# Side-chain swaps in a minibinder against RuvC

The target was RuvC, a crossover junction endodeoxyribonuclease from the Bacteroidota/Chlorobiota group: MIILGVDPGTLFTGYAVLSGVNEKLELLSYDVIKIPAKNKLPLRLKQIYDSLVDVIEEYKPDEFAIETAFYGKNVQSTLKLGHARGVSILAAVNKQIPTTEYSPREVKKSVSGLGAASKDQVRFMVCSILKLKADTLPKSADISDAIAVALCHHNKLLGGGVKKNKSNSWESYVKENPKKVKIQKP

The starting minibinder had 67 residues: RNPGGYTEAEDAELGRIVRTRFERFMANPGANNAAARDFLEKLRDFFVESDAAQRMVDELLRLVARR

Backbone model:
């Protein structure tokens, strides 16, 4: 099972390609699609679309997962995120890949057990679940958030009656390693 | 004439894609019958306009139901 996870944005769109075989999760690819702020929105959207099509053609994911653009208070910023989400979804649909949307709360809860987890907590749990050293991933939250979306979808696809291994959750890790978990204030 | 605008060859390919993706899903040891049904129903909803994909989902759901 190969899952493409996307964290959409008009300046920075993070993506991650996750392979799950047995209990072994493998991060096949990740990056941030960086688009110069000077580029007009149509060209920025085209770049997002074209970049994701290239990733899809290279890795041939079976599933596509994207975070829901729900930000509440600002219609204009919600619309801009809607554009980035729309072209990202279209890239998958045009390649016959089913799409699933997750709220930020669902993603955070799935990866860390905490719906209100900080970005640092999400990054920590992503590295722990994938058995990555802390310095392996770039510091960009767009990358760790995209990986978290892919992990969330993997968990949902397989969570229908099989208990998760408790060593693969934030709650389990915290229980087993209470003195090693430091939540740094930003 | 295909309702989704698929040629007959494209439609047939979508049927094979459903089978291949289901087989890859079931290769995971955590894939139980409930998860298998949910996965297939998702493919059914996504490929609503592909006759071959719909027939493939129906066949695979029958196989899951007999387990």
């Amino acid at each position: 099972m190969i899952i493409l996870g996307v964290d959409p944005g008009t300046l920075f769109t993070g993506y991650a390609v996750l392979s799950g075989v047995n209990e072994k999760l493998e991060l096949l690819s990740y990056d941030v699609i960086k688009i110069p702020a000077k580029n007009k929105l149509p060209l920025r959207l085209k770049q997002i679309y074209d970049s994701l099509v290239d990733v899809i053609e290279e890795y041939k994911p079976d599933e596509f997962a994207i975070e829901t653009a729900f930000y509440g208070k600002n219609v204009q910023s919600t619309l801009k995120l809607g554009h980035a989400r729309g072209v990202s979804i279209l890239a998958a649909v045009n390649k016959q890949i089913p799409t699933t949307e997750y709220s930020p709360r669902e993603v955070k809860k799935s990866v860390s057990g905490l719906g209100a987890a900080s970005k640092d907590q999400v990054r920590f749990m992503v590295c722990s679940i994938l058995k990555l050293k802390a310095d392996t991933l770039p510091k960009s939250a767009d990358i760790s958030d995209a990986i978290a979306v892919a992990l969330c979808h993997h968990n949902k696809l397989l969570g229908g009656g099989v208990k998760k291994n408790k060593s693969n959750s934030w709650e389990s890790y915290v229980k087993e390693n209470p003195k090693k978990v430091k939540i740094q204030k930003p | 004439r295909n309702p989704g605008g698929y040629t007959e060859a494209e439609d047939a390919e979508l049927g094979r894609i459903v089978r291949t993706r289901f087989e890859r899903f079931m290769a995971n040891p955590g894939a139980n019958n409930a998860a298998a049904r949910d996965f297939l129903e998702k493919l059914r909803d996504f490929f609503v306009e592909s006759d071959a994909a719909q027939r493939m989902v129906d066949e695979l759901l029958r196989l899951v139901a007999r387990r």

The site on the target had two largely hydrophobic patches, one formed by Met1, Leu157 and Leu158, the other by Val93, Ile97 and Pro98 beside Gln96. It also included an acidic pair, Asp62 and Glu63. The binder faced it with its first two helices and their adjoining loops.

All structures and changes in binding described here were computed, and none was measured. Each variant carried one swap in the binder and was compared with the template, the best design up to that point.

## Helix 1 at the acidic pair

Arg24→Lys was predicted to weaken binding. In the template, this helix 1 arginine formed a salt bridge with target Asp62, whereas the lysine variant could not be placed reliably on the target. Lysine kept the charge, so arginine's longer reach or its forked, hydrogen-bonding tip may have mattered.

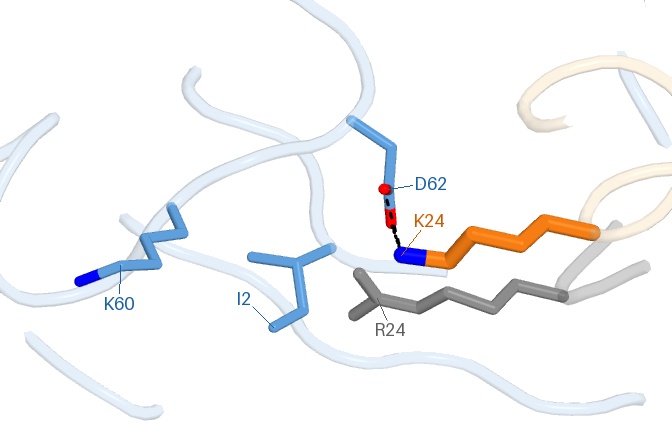
Arg24→Lys, with the old side chain in gray, the new one in orange, and target Ile2, Lys60 and Asp62 in blue. Only one of the repeated predictions is pictured each time, with dashes for its possible hydrogen bonds; the discussion ignores those that don't recur across predictions.

With Arg24→Gln, predicted affinity also decreased, and the binding geometry was uncertain. Neutral glutamine can donate hydrogen bonds but cannot form a salt bridge. The two variants suggested that target Asp62 was best served by arginine's charge and shape together, and Arg24 stayed.

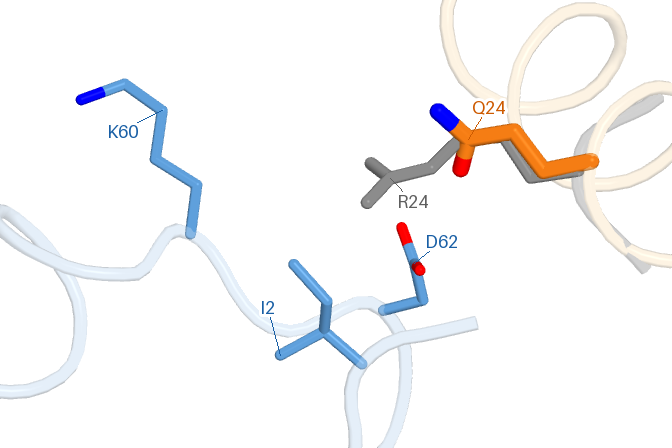
Arg24→Gln laid onto the template's pose, near target Ile2, Lys60 and Asp62.

## Around the target's Leu157 and Leu158

Phe39→Val, in helix 2, was inferior by the score. The ring had rested against target Met1, Glu63 and Leu157, and no dependable complex emerged without it. Valine is short and branched, so it probably could not span those residues, and it is also a poorer fit for a helix.

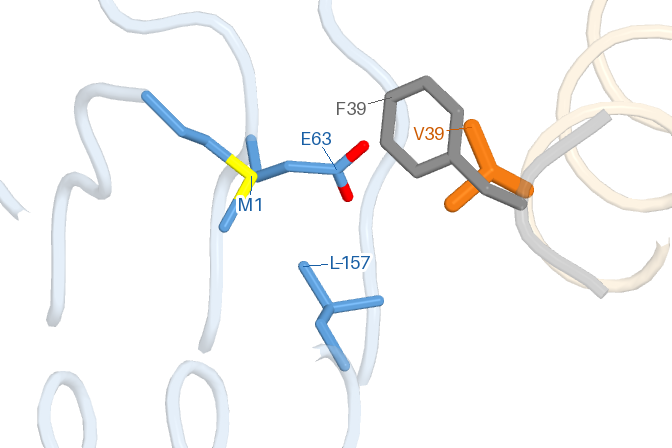
Phe39→Val beside target Met1, Glu63 and Leu157.

Asn28→Asp, in the loop after helix 1, was predicted to be harmful. Asparagine had lain against target Leu158, while the variant's contacts were unresolved. The two side chains are almost the same shape, which pointed to the cost of putting a negative charge beside a hydrophobic residue.

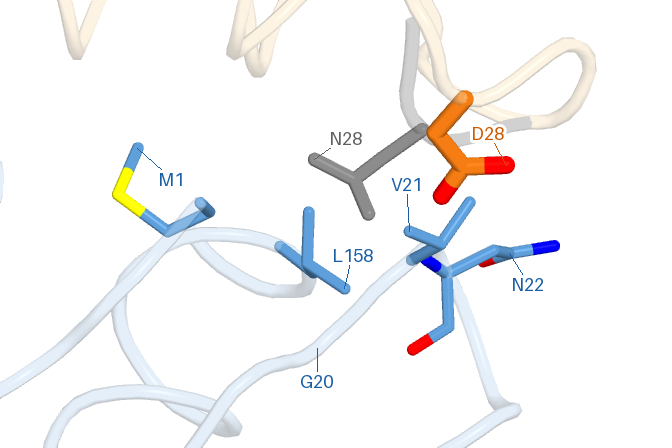
Asn28→Asp with target residues including Met1, Asn22 and Leu158.

Predicted affinity decreased with Phe25→Asn. This helix 1 phenylalanine had touched target Met1, Leu157 and Leu158, and the variant had no convincing bound arrangement. A small polar amide was presumably poor cover for such a greasy patch.

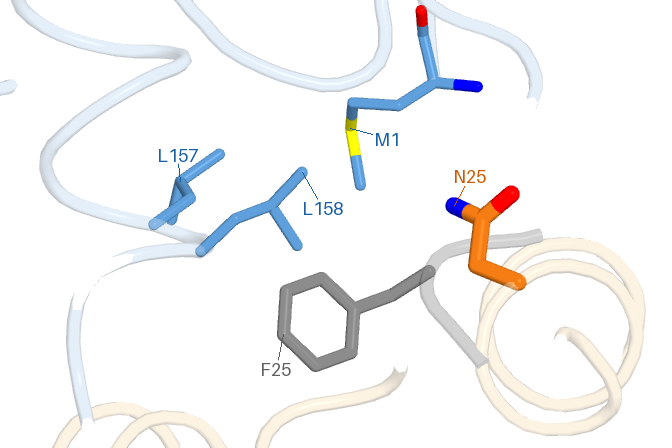
Phe25→Asn laid onto the template's pose, facing target Met1, Leu157 and Leu158.

Ala35→Leu, in helix 2, was predicted to weaken binding. Alanine had only grazed target Leu157. A larger hydrophobic group can improve a marginal contact if it has room, and here it may have crowded the interface, although the modelled complex was too uncertain to show that.

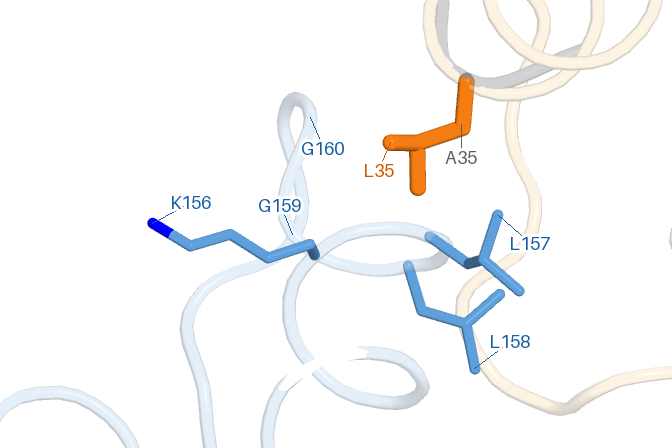
Ala35→Leu overlaid on the template's pose, beside target Lys156 through Gly160.

The loop swap Ala31→Val came out inferior by the score. Alanine had made a glancing contact with target Leu158, and the valine variant gave no trustworthy placement. The contacts did not explain the loss, and the starting design remained the template.

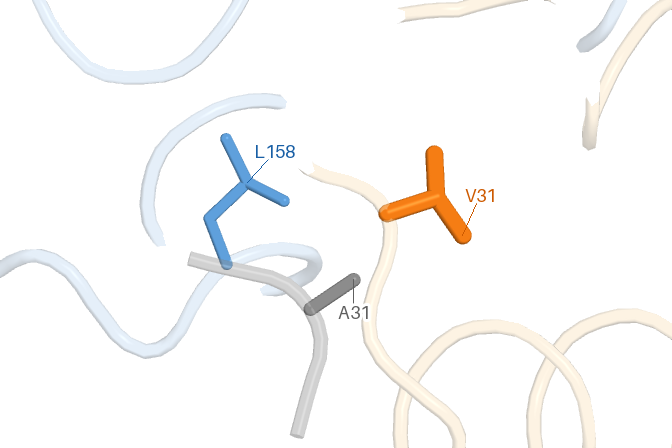
Ala31→Val next to target Leu158.

Gly30→Arg, in the same loop, was predicted to strengthen binding. Glycine had scarcely reached target Leu158, whereas arginine settled against target Glu23. Its long side chain plausibly extended the interface, and the opposite charges may have helped, though no salt bridge was seen. This variant became the template.

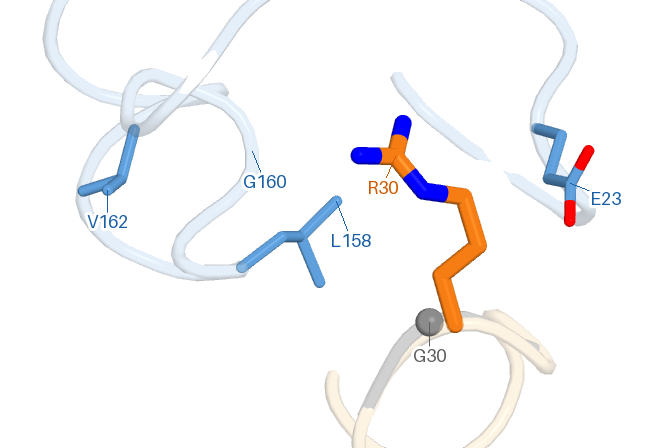
Gly30→Arg with target Glu23, Leu158, Gly160 and Val162.

## The end of helix 2 and the target's Gln96

Phe47→Gln caused a large decrease in predicted affinity relative to the Arg30 template. Just beyond helix 2, the ring had leaned on target Gln96. Glutamine could in principle hydrogen-bond to that residue, but no well-defined complex resulted, suggesting that a broad, flat packing surface was more useful there.

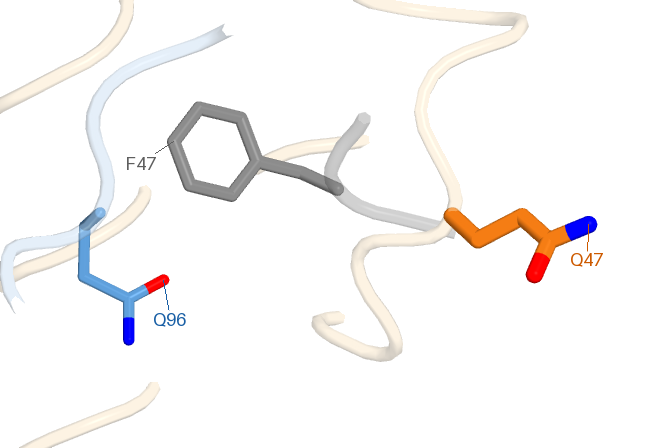
Phe47→Gln laid onto the template's pose, beside target Gln96.

Phe46→Met was far inferior by the score. From helix 2, phenylalanine had nestled against target Val93, Gln96, Ile97 and Pro98, and with methionine the binder's position became doubtful. Since methionine is also hydrophobic, this patch seemed to need the width and rigidity of a ring as well.

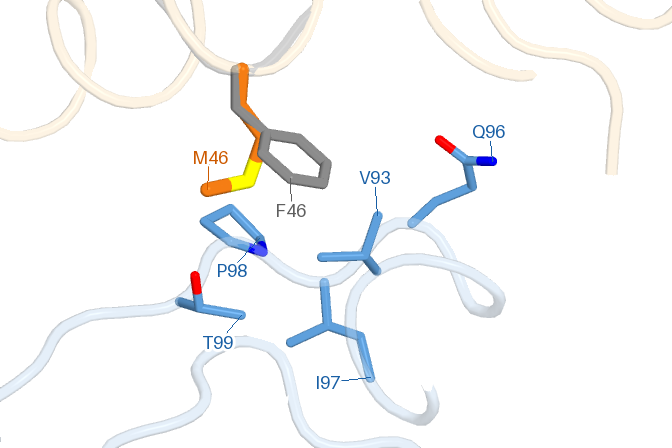
Phe46→Met overlaid on the template's pose, with target Val93 and Gln96 through Thr99.

Phe47→Ser was predicted to be very harmful, and it too left the binding mode unsettled. Serine offered little to replace the ring's contact with target Gln96. Both a longer and a shorter polar residue had now fared badly here, so loss of the large nonpolar surface was the likely common cause. The template kept Phe46 and Phe47.

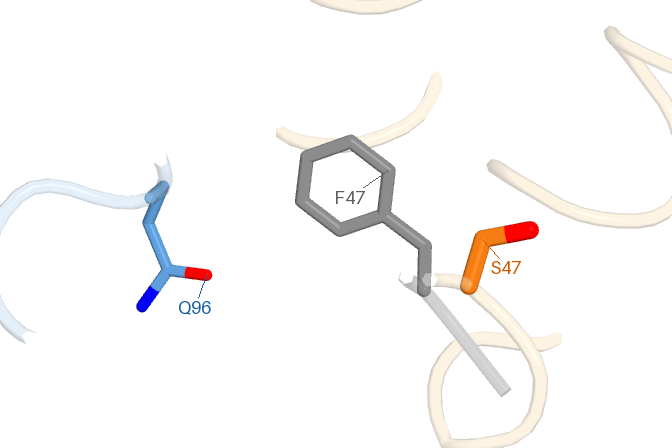
Phe47→Ser laid onto the template's pose, next to target Gln96.

## Where the target's Met1 meets the acidic pair

Predicted affinity increased with Phe39→Tyr. Like phenylalanine, tyrosine packed against target Glu63 and Leu157. It lost the contact with target Met1 in this model but added a hydrogen bond to Glu63. Taken with the valine result, this suggested that the position needed a ring's reach and could also use a hydroxyl, because it lay where hydrophobic and acidic surfaces met. Tyr39 joined Arg30 in the template.

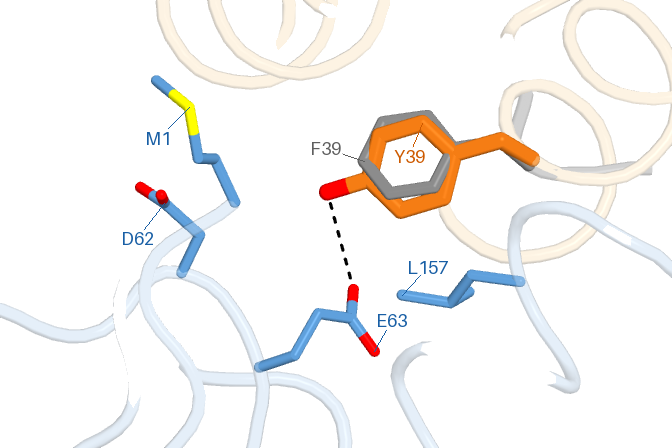
Phe39→Tyr among target Met1, Asp62, Glu63 and Leu157.

Phe25→Leu was superior by the score. In the current template, Phe25 packed only against target Leu157, while leucine reached both Met1 and Leu157. Elsewhere, binder Ala35 gained a contact with target Leu158. Unlike the earlier asparagine, leucine kept the position hydrophobic, and its smaller size may have let the surfaces fit more closely. It was carried forward with Arg30 and Tyr39.

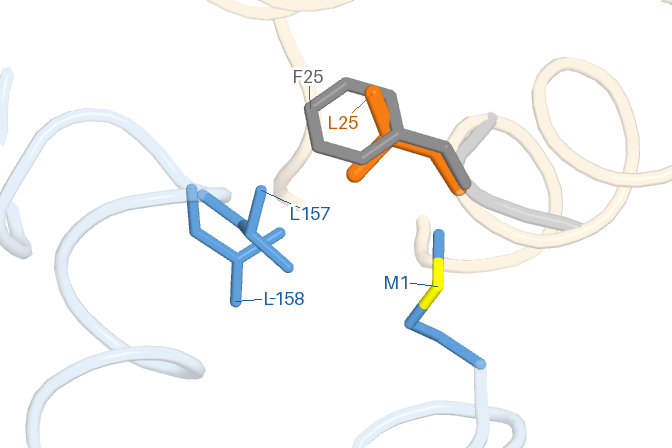
Phe25→Leu with the old binder laid onto the new pose, facing target Met1, Leu157 and Leu158.

Arg21→Val was predicted to weaken binding greatly. This helix 1 arginine had packed against target Asp62, formed a salt bridge with it, and donated a hydrogen bond to the backbone of target Gln96. The variant had no credible docked structure. Valine can make neither polar interaction, so the swap probably removed a link between two parts of the site. Arg21 was retained.

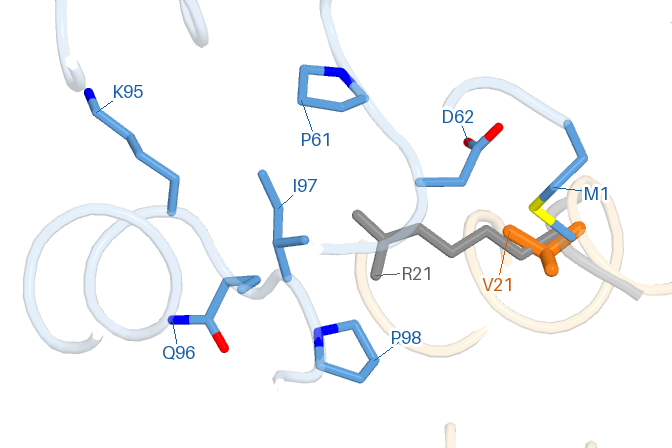
Arg21→Val laid onto the template's pose, with target residues including Asp62 and Gln96.

## The rim of the interface

Ile17→Leu, in helix 1, left predicted affinity about the same. Isoleucine had no consistent contact with the target, and leucine merely brushed its Gln96. So light a touch apparently added little, and the template kept isoleucine.

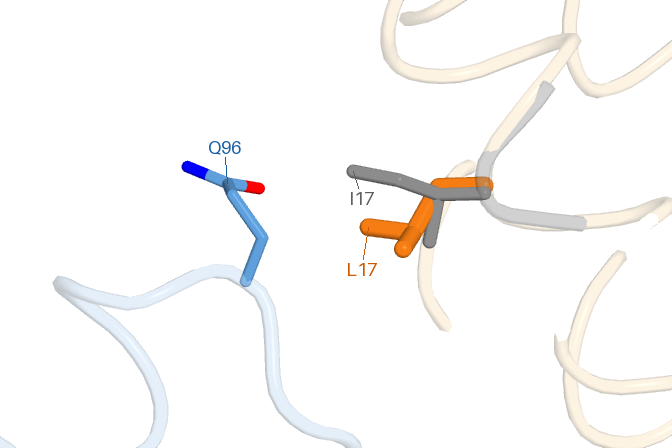
Ile17→Leu near target Gln96.

The loop swap Asn32→Thr was predicted to be harmless, with no clear benefit. A faint contact with target Asn165 gave way to an equally faint one with target Leu158. Neither small polar residue appeared to contribute much, and the swap was not kept.

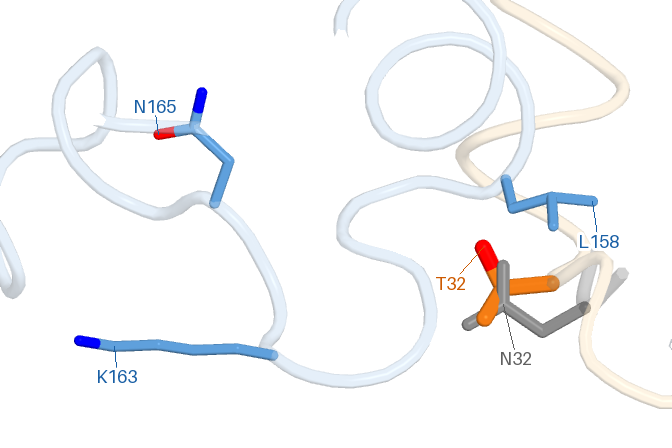
Asn32→Thr with target Leu158, Lys163 and Asn165.

Asn33→Asp, early in helix 2, was level with the template by the score and was not adopted. Neither residue engaged the target steadily. That may be why the added charge was tolerated here, although the same swap had been predicted to be harmful at binder position 28, against target Leu158.

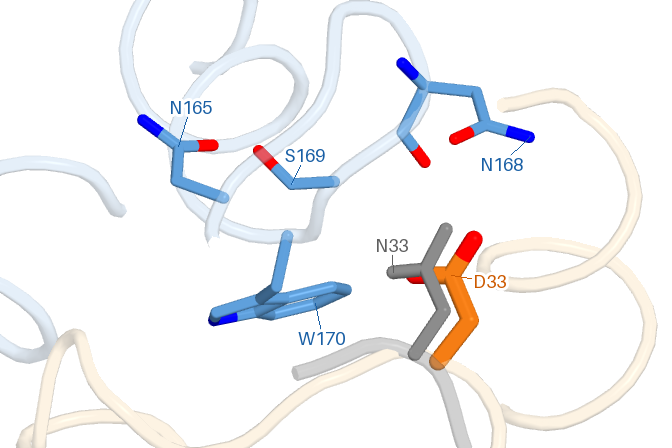
Asn33→Asp with target Asn165, Asn168, Ser169 and Trp170.

## The whole interface

The best design combined Phe25→Leu, Gly30→Arg and Phe39→Tyr: RNPGGYTEAEDAELGRIVRTRFERLMANPRANNAAARDYLEKLRDFFVESDAAQRMVDELLRLVARR

It was far superior to the starting design by the score, and its interface was predicted with confidence.

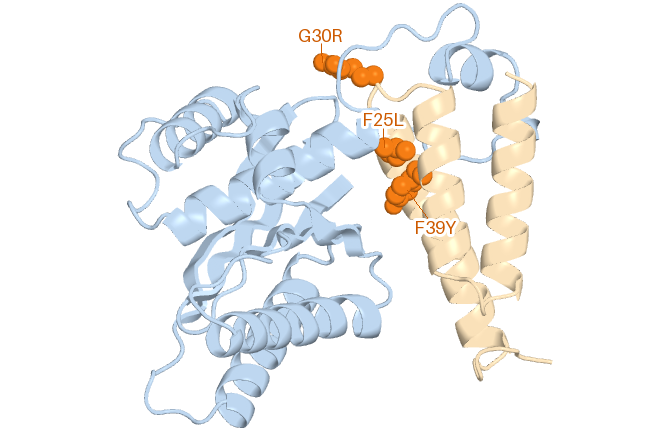
The final complex, with the target in pale blue, the binder in pale orange, and the changed side chains Leu25, Arg30 and Tyr39 as orange spheres.

At the target's acidic pair, the predictions favored long basic side chains and a hydrogen-bonding ring. Binder Arg21 and Arg24 both formed salt bridges with target Asp62. Binder Tyr39 hydrogen-bonded to target Glu63 and, in the final model, covered both Met1 and Leu157. Binder Lys42, which was never varied, paired with target Glu63 and hydrogen-bonded to Thr100 and His153.

The hydrophobic patches had different preferences. Around target Gln96, the predictions favored the rings of binder Phe46 and Phe47, which together with Arg21 were the costliest residues to replace. Against target Met1 and Leu157, they favored a medium-sized aliphatic residue, leucine, at binder position 25. In the loop, they favored arginine at position 30, within reach of target Glu23.

The swaps tried at binder positions 17, 32 and 33 made little difference. By these predictions, the things to avoid in the binder were shortening or neutralizing Arg21 and Arg24, removing the rings at 39, 46 and 47, placing a polar group at 25 or a negative charge at 28, and adding bulk at Ala31 or Ala35.